Scientist: The target is the NIF system FeS cluster assembly NifU N-terminal domain-containing protein from the Parcubacteria group.

Target sequence: MSNSSLYRQEILDHARNPRNFGKLQKADASIHEANLSCGDEVTLYLKYKKDTVSEAAFEGRGCILCLAGASMLTEKITGKKINDMKKLKVENILKLFGSQITPSRQKCALLSFEALTKVANKL

Starting binder: QFLREAREALKGEDPELREAMEREFAKHPYPDDTVLSISVDTPSAVYKVNFFFDDDGNLVLRVRRIPN

A model of the two together, with the target as the first chain:
Amino acid sequence: MSNSSLYRQEILDHARNPRNFGKLQKADASIHEANLSCGDEVTLYLKYKKDTVSEAAFEGRGCILCLAGASMLTEKITGKKINDMKKLKVENILKLFGSQITPSRQKCALLSFEALTKVANKL
Amino acid sequence: QFLREAREALKGEDPELREAMEREFAKHPYPDDTVLSISVDTPSAVYKVNFFFDDDGNLVLRVRRIPN
Repeated sequence: MSNSSLYRQEILDHARNPRNFGKLQKADASIHEANLSCGDEVTLYLKYKKDTVSEAAFEGRGCILCLAGASMLTEKITGKKINDMKKLKVENILKLFGSQITPSRQKCALLSFEALTKVANKL
Repeated sequence: QFLREAREALKGEDPELREAMEREFAKHPYPDDTVLSISVDTPSAVYKVNFFFDDDGNLVLRVRRIPN
């Protein structure tokens, strides 16, 4: 069971001080995902160096969970081997939020991971 | 709602940014709990725009201007 106070503070911090927000010049990959039911949108940008994700960035609008999720994901994958990035699963991403999220909120929280999965499938 | 507060926060910002943000606002509905992290292109600059909620629940704007 996660500490909901710590969970809310870390999520709020990522929404207020997004890591890696912005477009990447000459990104090697980018993909846009949207959740039509709630209006969340995210665009994920990646650069690779050899077999590693050298930079990750995002832009987005939506609920706090959507933007905080993108911020935490880009932080998690920067510096990661591409093959290790491709092994990430939903469970790994949900752990970043620290507590259980309702099914409807999981959709928002996972939007950037959906974008990542589509990028990874093209590699 | 979000749009009313966002427009209030944009008062006093560069006219180019305010115009570009109105075009952004016209593209999509914005639910009340919306936060935003985008880059907005204008003729003179790229603006990195962040809307978030402070501890009191007020919508806060943070802008960084990057001249062309």

All structures and binding effects here are computed, not measured.

The first trial is E24W, in the binder's second helix, where the glutamate has no steady target contact. Is it a predicted upgrade or downgrade?

Colleague: A large downgrade, with no reliable bound pose. The bulky ring may disturb the helix's surroundings, but the contacts don't explain it. The starting design remains the baseline.

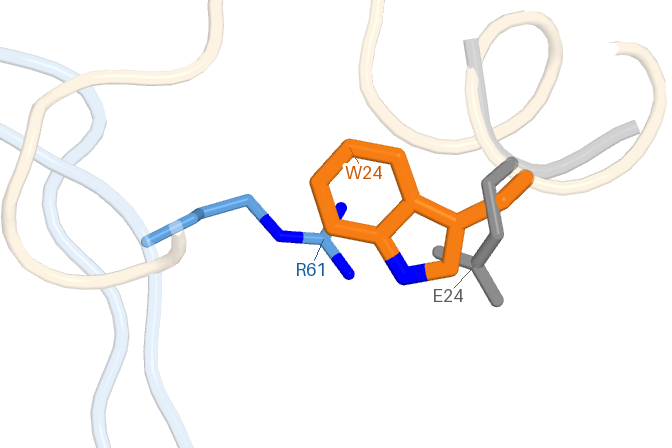
E24W laid onto the starting pose near target R61, with the old side chain gray, the new one orange and target residues blue. Throughout, dashed lines are the polar contacts of just the one model drawn; only those that persist from model to model count as bonds in the text.

Scientist: Y30R replaces a binder loop tyrosine that rests against target R61. Does predicted affinity fall or rise?

Colleague: Neither. The arginine lies against target G39 instead, and binder H28 lets go of R61. Meanwhile binder D33 forms a salt bridge with R61, binder T34 makes a backbone hydrogen bond with target G62, and binder V35 reaches target A15. Gains and losses seem to cancel.

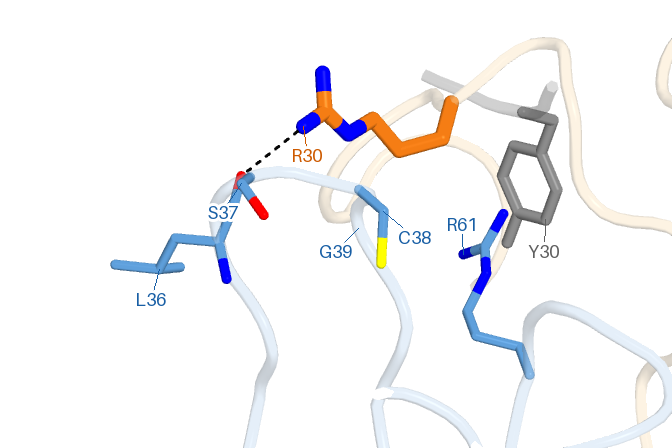
Y30R with target L36, S37, C38, G39 and R61.

Scientist: Binder N50, in the second strand, sits against target P18 and F21. Does N50A retain less predicted affinity than the baseline?

Colleague: Yes, less. Alanine still touches F21 but loses P18, probably because it is too short to cover both rings.

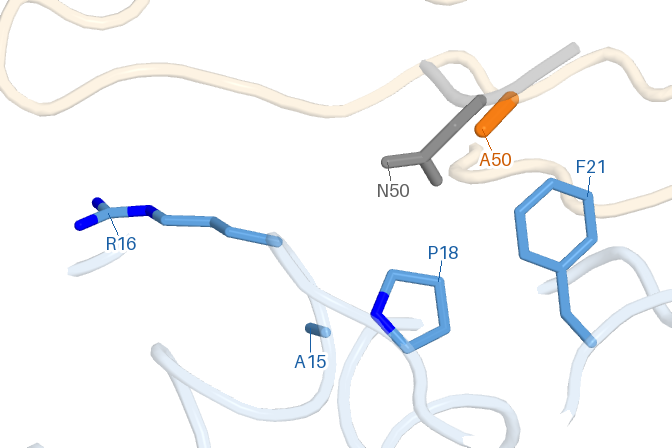
N50A with target A15, R16, P18 and F21.

Scientist: Binder loop residue H28 hydrogen-bonds to target E41 and R61 and leans on R61. Is the target predicted to be bound less tightly after H28W?

Colleague: No, about equally tightly. Tryptophan gives up the hydrogen bonds and lies against target L36 and R61. Either its broad face compensates, or those bonds contribute little.

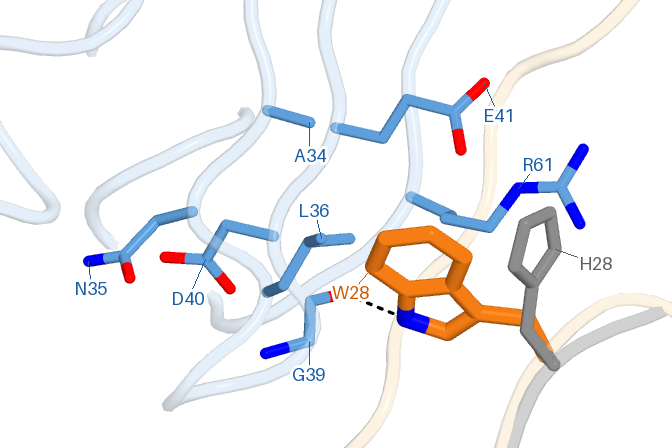
H28W with target L36, E41, R61 and nearby residues.

Scientist: E24Q removes the charge from that binder helix glutamate, which has no lasting partner on the target. Upgrade or downgrade?

Colleague: A sideways move in the predictions. Glutamine finds no steady contact either, so the charge looks dispensable.

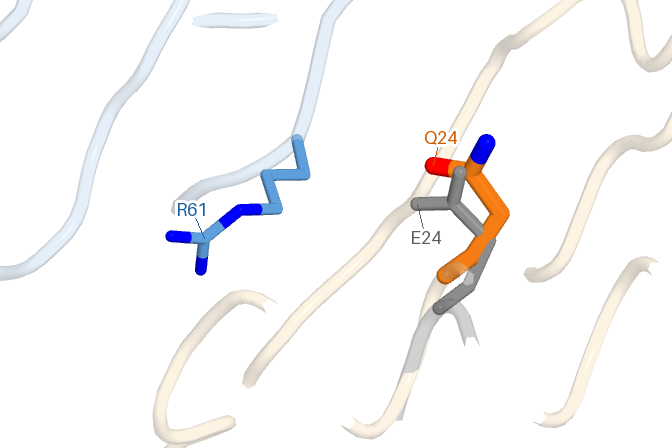
E24Q with target R61.

Scientist: Binder P31, in a loop, just grazes target C38. Does P31D lose or gain affinity?

Colleague: Neither is predicted. Aspartate grazes C38 too, suggesting that this peripheral spot doesn't need proline's rigidity.

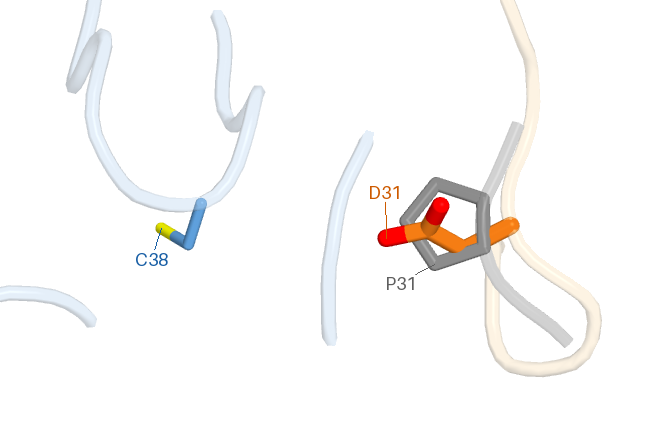
P31D with target C38.

Scientist: Binder S39, in the first strand, hydrogen-bonds to target E59 through both backbone and side chain. Does S39P retain less affinity?

Colleague: Yes, far less is predicted, and no dependable pose emerges. Proline has neither a hydroxyl nor a backbone NH, and it fits strands poorly, so it likely disrupts the bonding to E59.

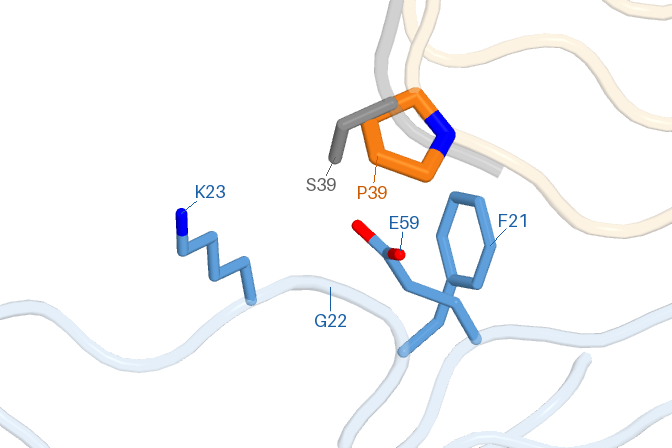
S39P with target F21, G22, K23 and E59.

Scientist: Y30N puts a small amide in place of the binder ring that lies on target R61. Is modelled binding less tight?

Colleague: Yes, much less, and the binder's placement becomes uncertain. Since arginine is tolerated here, aromaticity can't be essential. Asparagine may simply offer too little reach and surface.

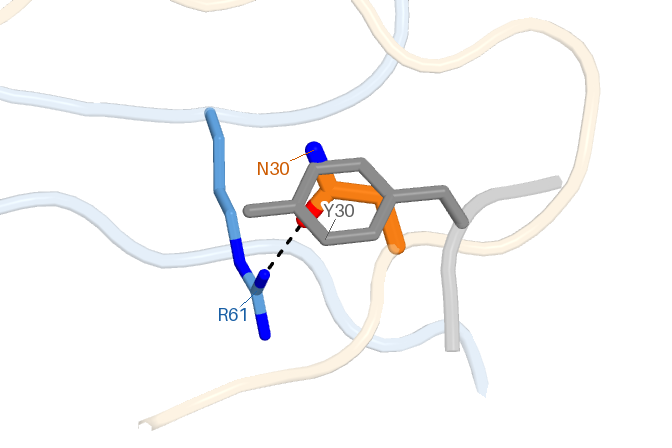
Y30N with target R61.

Scientist: H28N shortens the binder histidine that bonds to target E41 and R61. Is that a predicted upgrade or downgrade?

Colleague: Neither. Asparagine keeps no steady target contact, yet the design fares about the same. That suggests the histidine's bonds add little.

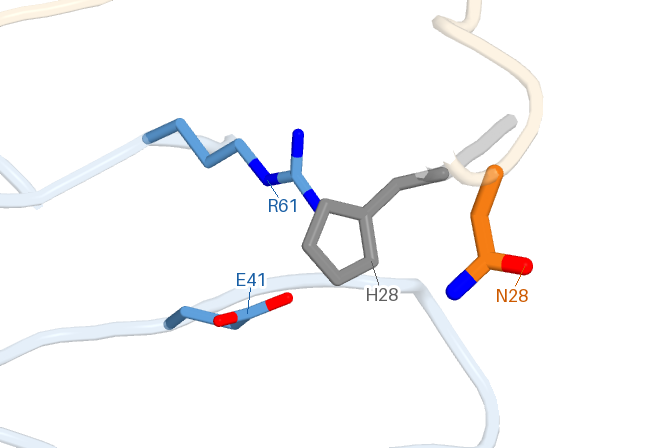
H28N with target E41 and R61.

Scientist: E24N makes the binder's noncontacting helix glutamate shorter and neutral. Is affinity expected to drop or climb?

Colleague: It holds about level, again without steady contact. With both amides tolerated, tryptophan's trouble more likely comes from its greasy bulk than from losing the charge.

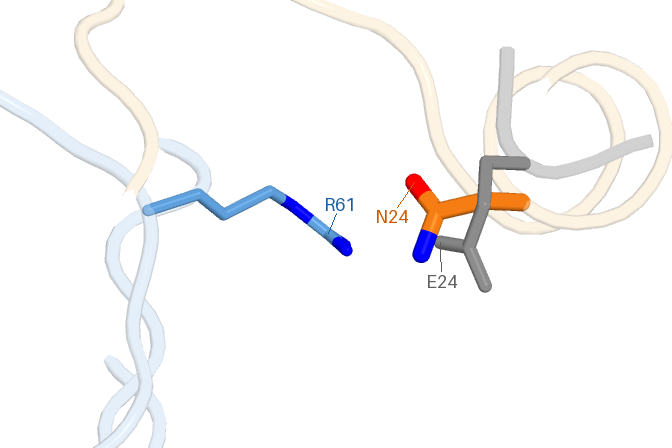
E24N with target R61.

Scientist: Binder I38, in the first strand, only brushes target F21, E59 and G60. Does I38D retain less predicted affinity?

Colleague: Yes, less, with no trustworthy pose. Isoleucine favors strands, whereas aspartate doesn't, and it brings negative charge near target E59. Either effect could unsettle the strand.

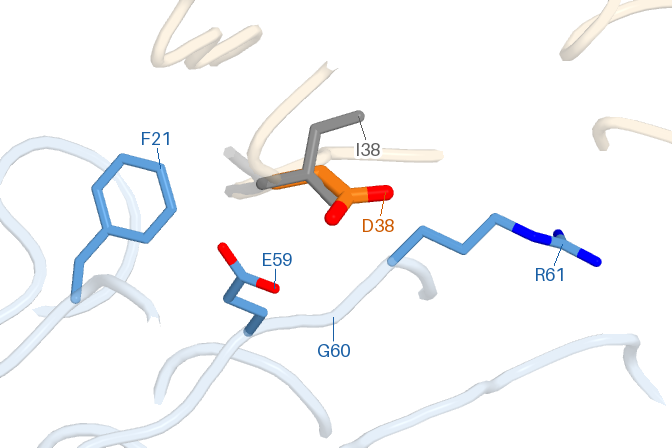
I38D with target F21, E59, G60 and R61.

Scientist: Binder F52, in the second strand, lies against target R16. Will the target be held less tightly after F52I?

Colleague: Yes, in the prediction, and the pose is uncertain. A flat aromatic face suits arginine's long side chain, and branched isoleucine probably can't replace it.

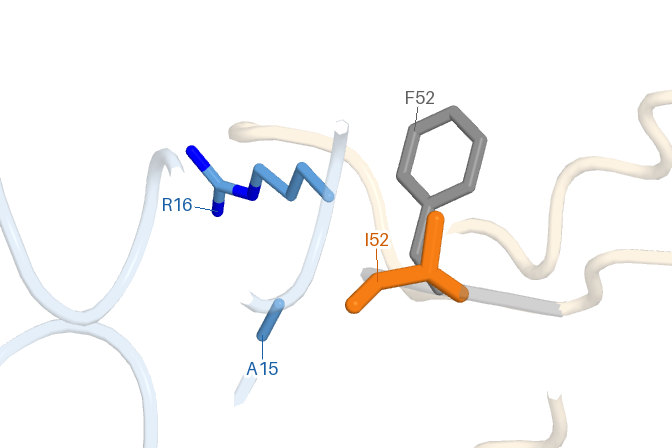
F52I with target A15 and R16.

Scientist: Y30F removes the hydroxyl from the binder tyrosine resting on target R61. Upgrade or downgrade?

Colleague: A predicted sideways move. Phenylalanine rests on R61 as well, so the hydroxyl appears unnecessary.

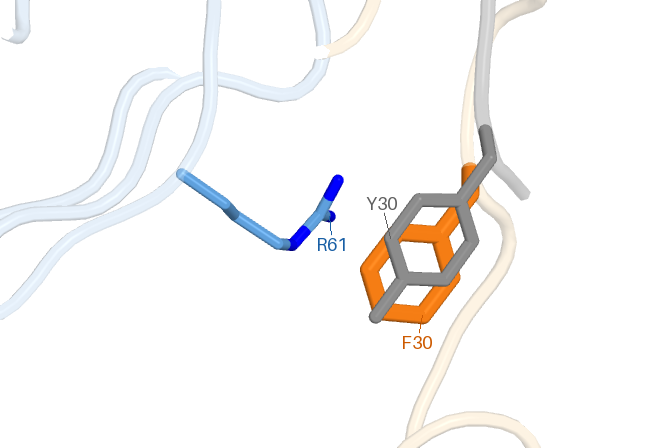
Y30F with target R61.

Scientist: S39K puts a positive charge where the binder serine bonds to target E59. Does it lose or gain affinity?

Colleague: It is predicted to lose a great deal, with no settled pose. Opposite charges don't guarantee a useful salt bridge. Lysine may be too long for serine's place, and target K23 nearby could repel it.

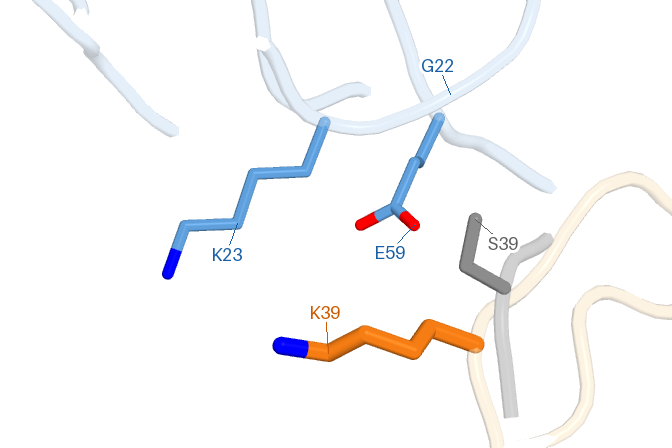
S39K with target G22, K23 and E59.

Scientist: Y30W enlarges the binder ring against target R61. Is less affinity retained?

Colleague: No, about the same is predicted. Tryptophan keeps the R61 contact. The position seems to accept various large side chains without rewarding extra size.

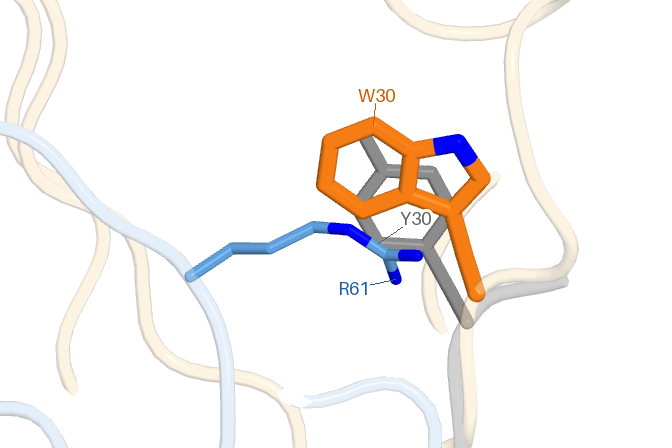
Y30W with target R61.

Scientist: S39H swaps the binder serine bonded to target E59 for a ring that can also hydrogen-bond. Is modelled binding less tight?

Colleague: Yes, less tight, and the pose is unreliable. The drop is milder than with proline or lysine, but together they suggest that this site needs serine's small size and bonding geometry.

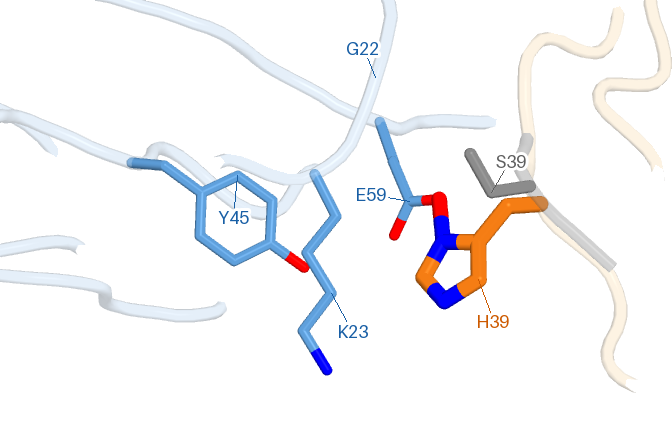
S39H with target G22, K23, Y45 and E59.

Scientist: Binder S37, in the first strand, touches target F21 and pairs backbone to backbone with target G60. Is S37A an upgrade or a downgrade?

Colleague: A large predicted upgrade, and it becomes the baseline. Alanine keeps both interactions and also nestles against target P18 and F58. That pocket is nonpolar, so a methyl group probably suits it better than a hydroxyl buried without a partner.

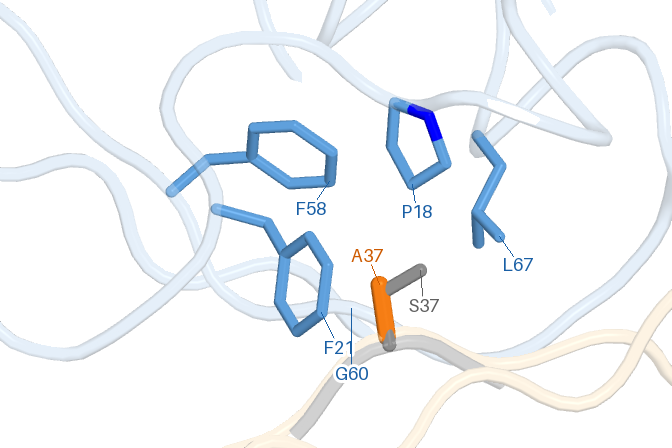
S37A with target P18, F21, F58, G60 and L67.

Scientist: In this baseline, binder V35, on the same strand, bonds to the backbone of target G62 and touches target C63, I64 and L67. Does adding V35F lose or gain affinity?

Colleague: It gains predicted affinity and is carried forward. Phenylalanine keeps G62, I64 and L67, and trades C63 for target A15. The larger ring likely fills this hydrophobic patch more fully. Elsewhere, binder S39 gains a backbone hydrogen bond to target K23, while binder A37 loses touch with P18.

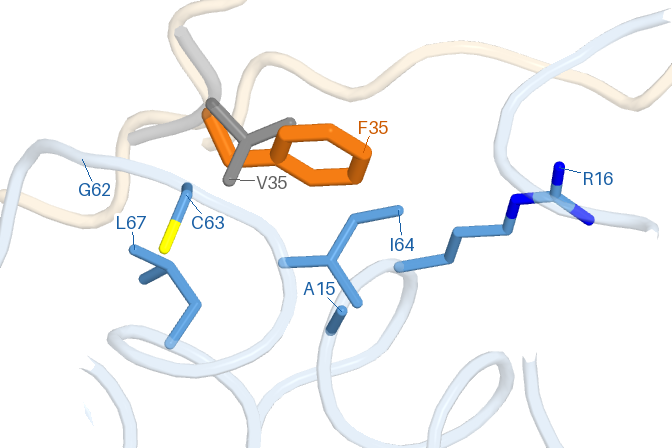
V35F with target A15, R16, G62, C63, I64 and L67.

Scientist: Which design is best overall?

Colleague: S37A+V35F, which is predicted to bind far better than the start and has a confidently modelled interface.

Final binder: QFLREAREALKGEDPELREAMEREFAKHPYPDDTFLAISVDTPSAVYKVNFFFDDDGNLVLRVRRIPN

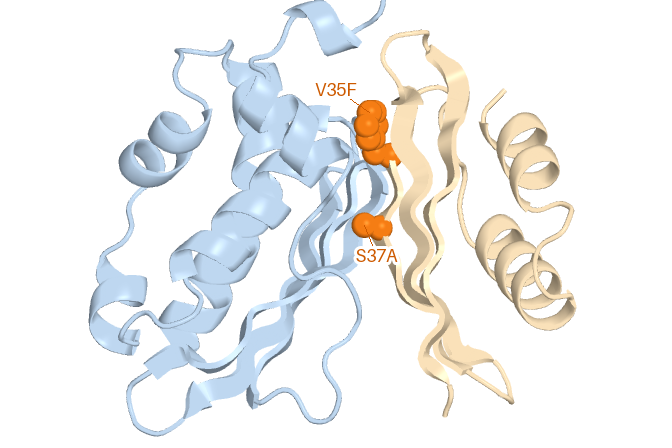
The final complex, with the target pale blue, the binder pale orange and the changed side chains as orange spheres.

Scientist: What does this target want from a binder?

Colleague: The predictions favor a strand whose backbone pairs with target E59, G60 and G62. Along it, they favor phenylalanine at binder 35 against target A15, I64 and L67, alanine at 37 against target F21 and F58, isoleucine over aspartate at 38, and serine at 39 bonding to target E59 and K23.

On the second strand, they favor asparagine over alanine at binder 50, covering target P18 and F21, and an aromatic ring at 52 against target R16. Binder F53, D54, D55 and R62 also bond to R16, and binder K48 to F21, though no trial tests them. Binder 30 seems to need a large side chain, while 28 and 31 tolerate the replacements tried.

The predictions argue against tryptophan at binder 24, asparagine at 30, aspartate at 38, and proline or bulky residues at 39. They also disfavor trimming the side chains at 50 and 52, or leaving a hydroxyl in the nonpolar pocket at 37.